# Residue replacements in a minibinder against ribonuclease VapC

The target is ribonuclease VapC from Cyanobacteriota.

Target sequence: MNTTHPLKEIVVDAGPIIAFFAAKDPDHAQVVKGFQQLQQAKTKIITPTPIIFEVYKWLLQKTTVGVARDALDILLEEFVAIAISRQELLELQEFIRKLPRWQGSLEDATVIATAFRFRCPVWTINYRDFSSFKALEFWIPD

Starting minibinder sequence: EFSELVEFLKERGISLSEELTKKGEELFDSLSEAEENNEFLFDEFDELKDFFSSEEASSLSASDAERAANYFFLFLKFRRFFGPDRFFSFFRRR

Modelled complex:
Amino acid sequence: MNTTHPLKEIVVDAGPIIAFFAAKDPDHAQVVKGFQQLQQAKTKIITPTPIIFEVYKWLLQKTTVGVARDALDILLEEFVAIAISRQELLELQEFIRKLPRWQGSLEDATVIATAFRFRCPVWTINYRDFSSFKALEFWIPD
Amino acid sequence: EFSELVEFLKERGISLSEELTKKGEELFDSLSEAEENNEFLFDEFDELKDFFSSEEASSLSASDAERAANYFFLFLKFRRFFGPDRFFSFFRRR
């Protein structure tokens, strides 16, 4: 659901970023519109660093090191990358232990933890991976 | 917009022949139209790599061909997010 006030901050997982680069992705058109909406609204795009690593690795596989390096430069300028410290990783481990049915990746868990930390919604293509977290707010492009 | 990419490449030492420029613009328009219409044809980067490996591009070194394909791909993706001016200024600052 869209809020009744401007969206100030959002946490993004790798899905929308990868779909942005992959014209063959069935969600490509939606994510392009989503990023345009966020830019127009001047929304701060937050992502934990493991997501940046995931995108970089994907670009290495699908394109060249030159593209991956240049894309990384752009992503680091346009996104607020949030590092995960040792202490934060230990807290994340404890958090996951309380979720016995969750089978998501550790990278997905960093997105969830970041969204709770900054109290902002998550933009993801596959919110079935995140649906176990009822307190989590989601953002969907119009 | 495509002419801006051609001038940017020239600034980076990559000069496209008149024939390659014309065919490049046709490719740019085709890929932009396919993307706008949500058509999933071929892998966009592979198309650009093949284009800059063609006989028409044979005057380019392998390094320059790869760099041109890389910048073409990045421009195709990020111009819709930034607009052309901000995209090129980002790389000119580096």

All structures and binding effects described here are computed, and would need to be checked by experiment.

Mutant 1. F73→Q/L74→N scores far below the starting design, which remains the parent, the best design so far. In the parent's fourth helix, F73 lies against the target's F21, T63 and V67, and L74 against its V67 and D70. The mutant has no reliable modelled pose. Polar amides probably suit this largely nonpolar patch poorly, although the two effects cannot be separated.

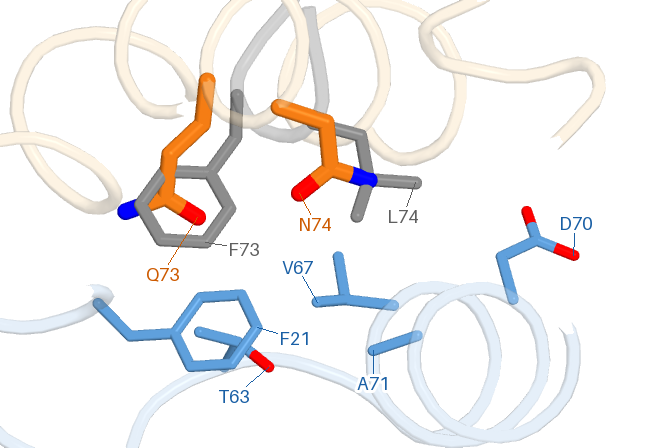
F73→Q/L74→N, overlaid on the parent's pose near target F21, T63, V67, D70 and A71, with old side chains gray, new ones orange and target residues blue. These views use one predicted model apiece and draw its polar contacts as dashes; the text follows the consensus of the predictions, so the two can differ.

Mutant 2. E66→R is predicted to be deleterious and is not kept. In the fourth helix, E66 rests against the target's T64, whereas arginine finds no lasting partner. The hydrogen bond from the binder's F81 backbone to target Q39 also disappears. The longer, oppositely charged side chain may disturb how the whole helix sits.

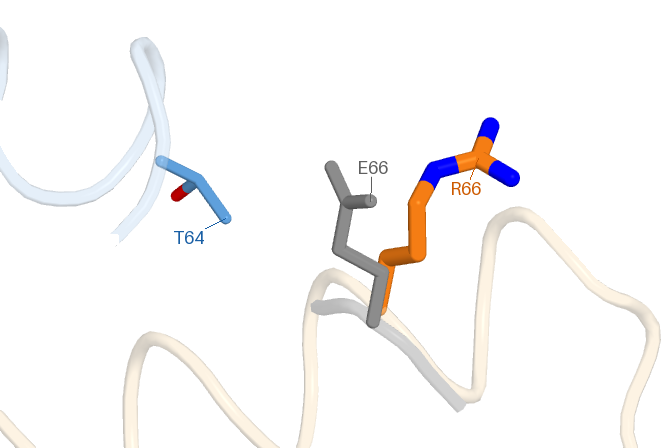
E66→R beside target T64.

Mutant 3. With L74→Y, predicted affinity decreases sharply, and the parent stands. Leucine fits against the target's V67 and D70, but with tyrosine the complex cannot be modelled with confidence. A rigid ring bearing a hydroxyl is probably a poor match for this space.

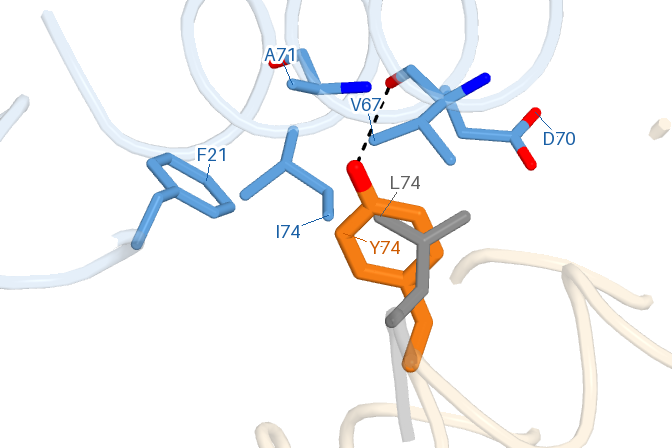
L74→Y with target F21, V67, D70, A71 and I74.

Mutant 4. F78→I/R93→M is computed to be strongly unfavorable and is discarded. F78, in the fourth helix, reaches the target's F20, F21 and I74; isoleucine reaches only I74. In the binder's tail, R93 forms a salt bridge with target E77, while methionine makes no persistent contact. The binder's F81 also loses hold of target Q39 and E78. Lost aromatic packing and lost charge pairing could each contribute.

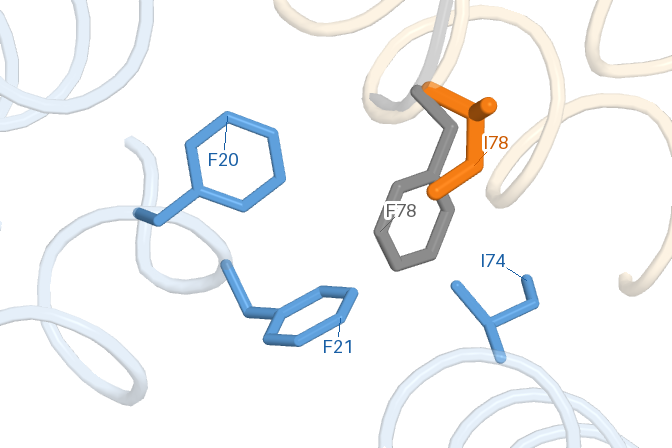
F78→I with target F20, F21 and I74.

Mutant 5. E44→W/L74→I is predicted to be very harmful, leaving the parent unchanged. E44, in the third helix, touches the target's A23, and L74 meets its V67 and D70. No dependable pose emerges for the mutant. Tryptophan adds considerable bulk, and isoleucine branches closer to the backbone than leucine does, so either might spoil the fit.

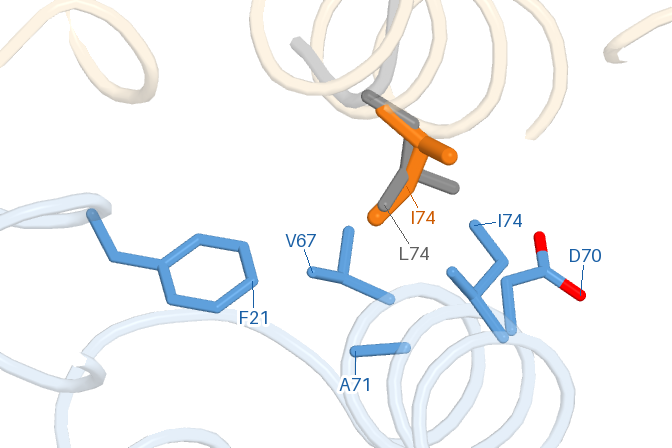
L74→I with target F21, V67, D70, A71 and I74.

Mutant 6. N38→G scores above the parent and takes its place. This loop asparagine only grazes the target's A29, and glycine has no stable contact, while the binder's nearby E35 gains one with target A23. Glycine permits backbone angles that other residues resist, so the benefit may come from a loop that settles more easily.

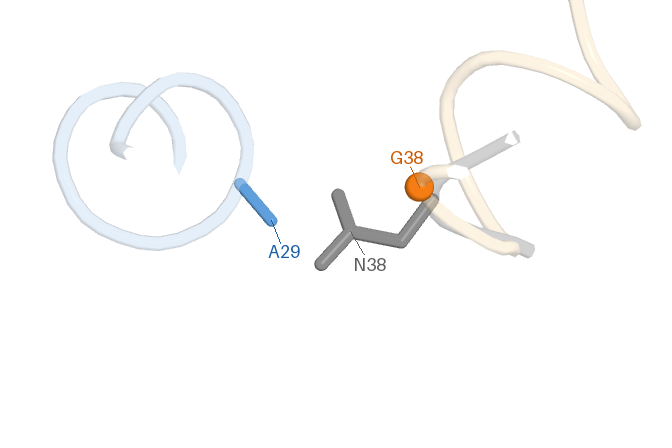
N38→G near target A29.

Mutant 7. E35→D is computed to be unfavorable and is dropped. In the second helix, glutamate contacts the target's A23; the shorter aspartate instead lies against target H28 and hydrogen-bonds to it. The contacts do not readily explain the decline, but they show that an added hydrogen bond need not improve a design.

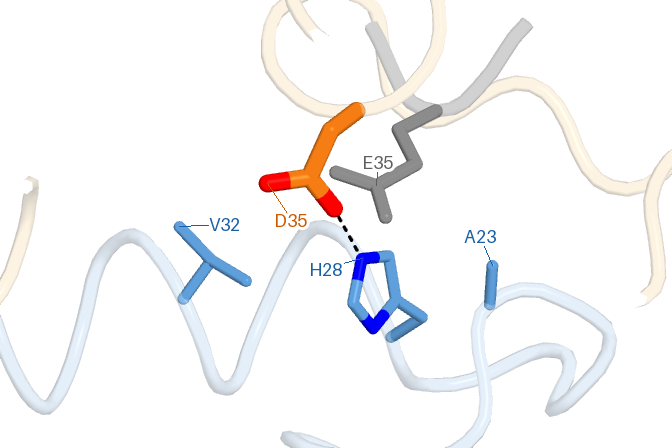
E35→D with target A23, H28 and V32.

Mutant 8. F42→Y/N70→D is predicted to be beneficial, and both replacements enter the parent. Loop residue 42 stays peripheral, now brushing the target's A23 as well as K24. In the fourth helix, aspartate preserves the asparagine's hydrogen bond to target T64 and contact with V67. Elsewhere, binder R67 gains a salt bridge to the target's D70, binder K77 a hydrogen bond to the target's F20 backbone, and binder F81 a contact with target Q36. Binder E35 loosens from target A23, and binder R80 leaves target V32 and Q36. The gain may reflect this wider adjustment, and neither replacement can be credited alone.

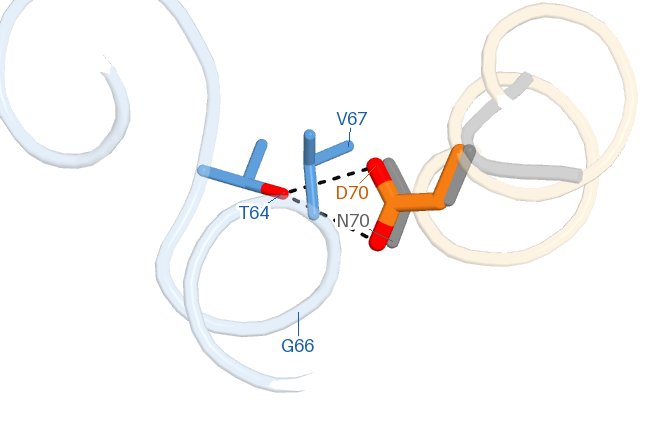
N70→D with target T64, G66 and V67.

Mutant 9. Y42→W scores far below the new parent, so tyrosine stays. Tyrosine skims the target's A23 and K24, and tryptophan only K24. More telling may be the loss of the links from binder R67 to target D70 and from binder K77 to the target's F20 backbone. The larger ring seems to shift contacts well beyond its own loop.

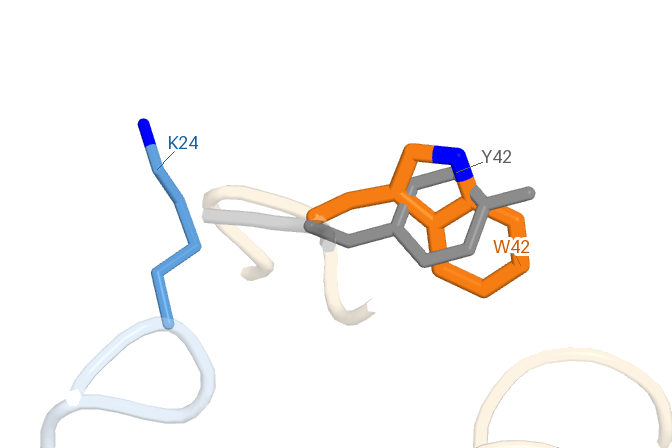
Y42→W beside target K24.

Mutant 10. For E35→A, predicted affinity decreases greatly, and glutamate is retained. In the current parent, E35 makes only glancing contact with the target's A23 and H28, yet the alanine mutant has no trustworthy pose. Such light contacts do not account for the effect. Taken with the aspartate result, it suggests that both length and charge matter here.

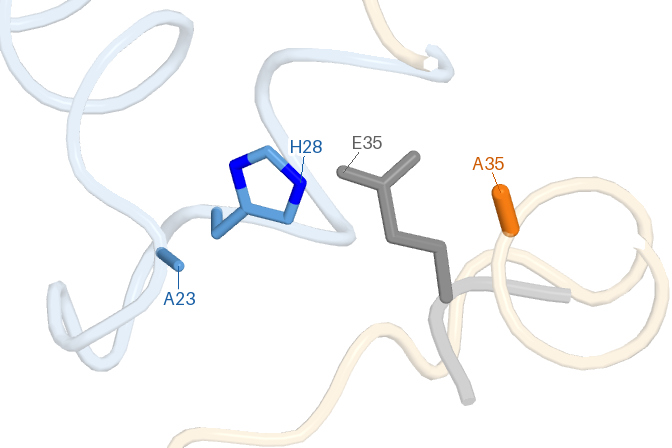
E35→A with target A23 and H28.

Mutant 11. F81→Y/F82→Q is predicted to be harmful and is not adopted. At the end of the fourth helix, tyrosine keeps the contacts with target F20, F35 and Q39, trades Q36 for E78, and loses the backbone hydrogen bond to Q39. Glutamine hydrogen-bonds to target E78 but gives up F82's packing against I74 and E78. Binder R80 regains target V32 and Q36, and binder F78 reaches target A71, while binder K77 loses its bond to target F20. Making this hydrophobic pair more polar plausibly costs more than the new contacts return.

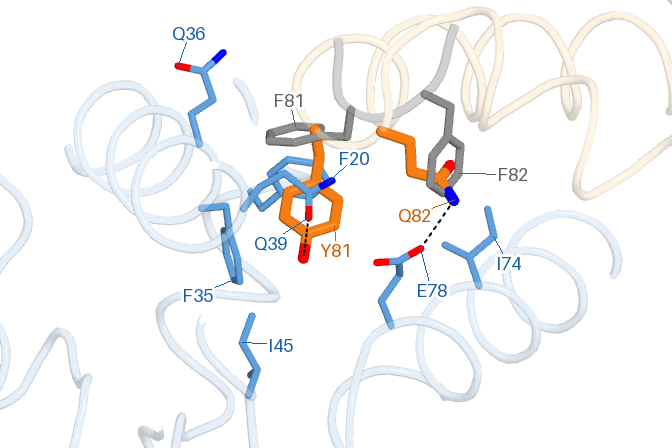
F81→Y/F82→Q with target F20, F35, Q36, Q39, I45, I74 and E78.

Mutant 12. F45→N is computed to be highly unfavorable, and the parent is kept. From the third helix, phenylalanine covers the target's T63 and T64; asparagine touches only T63. Binder E66 loses target T64, and binder F73 loses target F21. Binder K77 moves its hydrogen bond from the target's F20 backbone to that of F21, and binder R93 pairs with target E77, without rescuing the design. The ring probably supports neighboring contacts as well as its own.

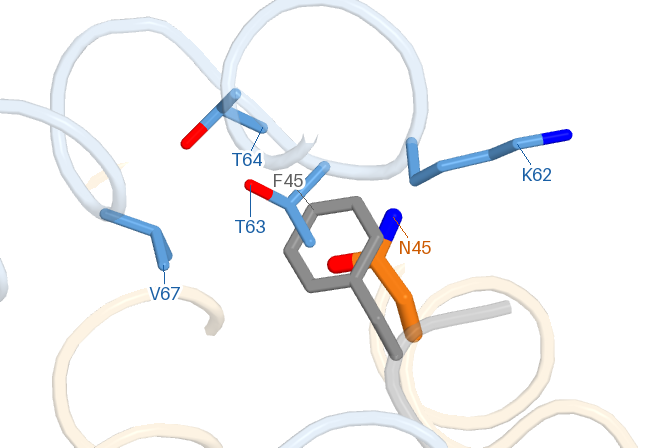
F45→N with target K62, T63, T64 and V67.

Mutant 13. F91→R is predicted to be strongly deleterious and is rejected. In the fifth helix, F91 lies across the target's D70 and I74. Arginine forms salt bridges with target D70 and D73 but abandons I74, and binder R67 loses its own bridge to that same D70. Exposed charge pairs appear to be a poor exchange for burying a hydrophobic side chain, especially when they displace an existing pair.

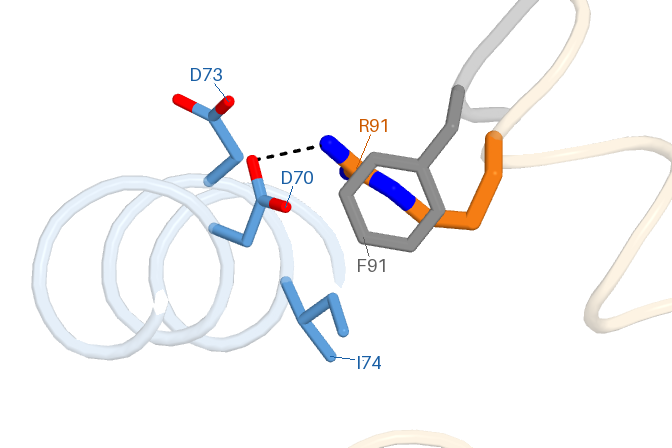
F91→R with target D70, D73 and I74.

Mutant 14. D43→Q/R86→K scores far below the parent and is set aside. Loop residue D43 sits at the fringe of the target's K24 and K62, while R86, in the fifth helix, forms a salt bridge with target E78. The mutant's placement is too uncertain to interpret. Glutamine removes a negative charge near lysines, and lysine lacks arginine's broad hydrogen-bonding group; either could matter.

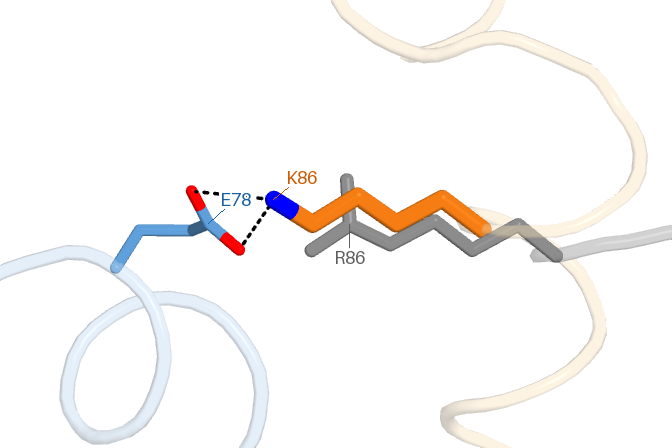
R86→K beside target E78.

Mutant 15. With E44→N, predicted affinity decreases markedly, so the parent carries on. Glutamate rests against the target's A23, which the shorter, neutral asparagine scarcely reaches. Binder K77 also loses its bond to the target's F20 backbone, and binder F81 its contact with target Q36. Glutamate's reach or charge may help position this edge of the interface.

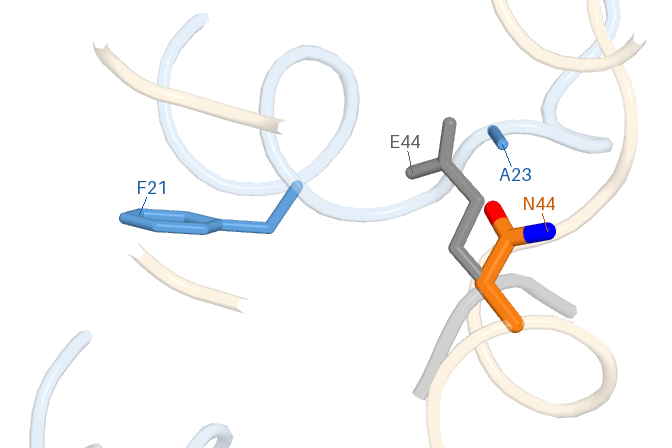
E44→N with target F21 and A23.

Mutant 16. F81→V is predicted to be helpful and becomes the parent. Valine still meets the target's F20, F35 and Q39, though the Q36 contact and the backbone bond to Q39 go, as does binder K77's bond to target F20. The adjacent binder R80 now touches target V32 and hydrogen-bonds to H28 and, through a backbone group, to Q36. A compact hydrophobic residue may let the helix end sit better. Mutant 11 also restored R80's contacts with V32 and Q36, so those alone cannot explain the gain.

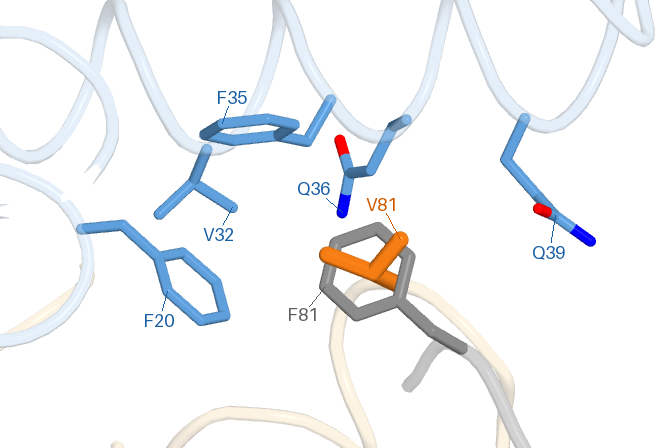
F81→V with target F20, V32, F35, Q36 and Q39.

Mutant 17. L41→G is computed to be very unfavorable and is not carried forward. This loop leucine has no consistent target contact, and glycine comes lightly against target F21 and A23. Binder Y42 gains a backbone hydrogen bond with target F21 and contacts with A22 and W58, but binder F40, E44 and E66 lose target K24, A23 and T64, respectively. Leucine probably holds the loop in a shape that serves its neighbors.

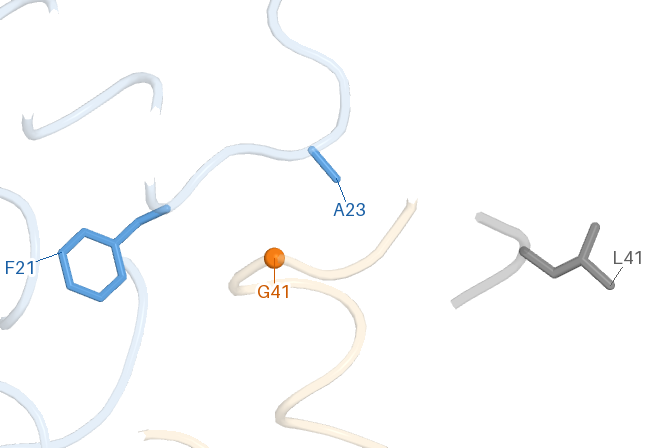
L41→G near target F21 and A23, with the parent overlaid on the mutant's pose.

The best design is mutant 16, which carries N38→G/F42→Y/N70→D/F81→V. It scores far above the starting design, and its interface is predicted with confidence.

Final sequence: EFSELVEFLKERGISLSEELTKKGEELFDSLSEAEENGEFLYDEFDELKDFFSSEEASSLSASDAERAADYFFLFLKFRRVFGPDRFFSFFRRR

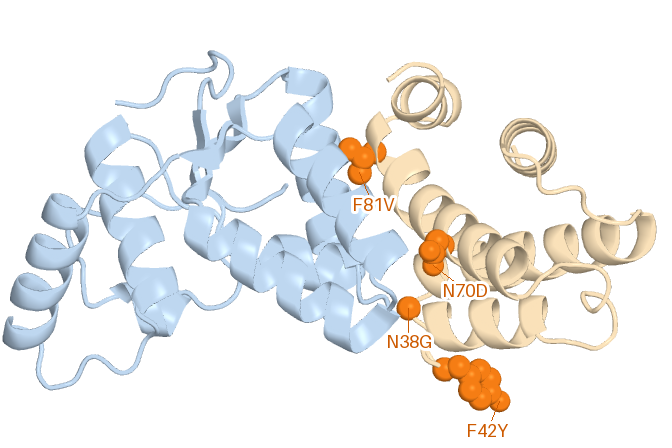
The final complex, with the target pale blue, the binder pale orange and side chains that differ from the start shown as orange spheres.

Against this target, the predictions favor a hydrophobic core supplied by the binder's fourth and fifth helices. Binder F73 and F78 cover the target's F20, F21, V67 and I74 between them, with leucine at binder position 74 alongside. Binder F82, F90 and F91 surround target I74, and F45 covers target T63 and T64. At binder position 81, facing target F20 and F35, valine is preferred to phenylalanine.

Around this core, the favored design places polar groups against specific partners. Binder R67 and R86 pair with the target's acidic D70 and E78, binder D70 hydrogen-bonds to target T64, and binder R80 to target H28 and Q36. The predictions also favor glutamate at binder positions 35, 44 and 66, glycine at 38, leucine at 41, and tyrosine over tryptophan at 42.

The changes they disfavor are trading hydrophobic cover for polar or charged groups, even when new bonds form, enlarging residue 42 or 74, and trimming residues such as E35 or L41 merely because they make little direct contact with the target.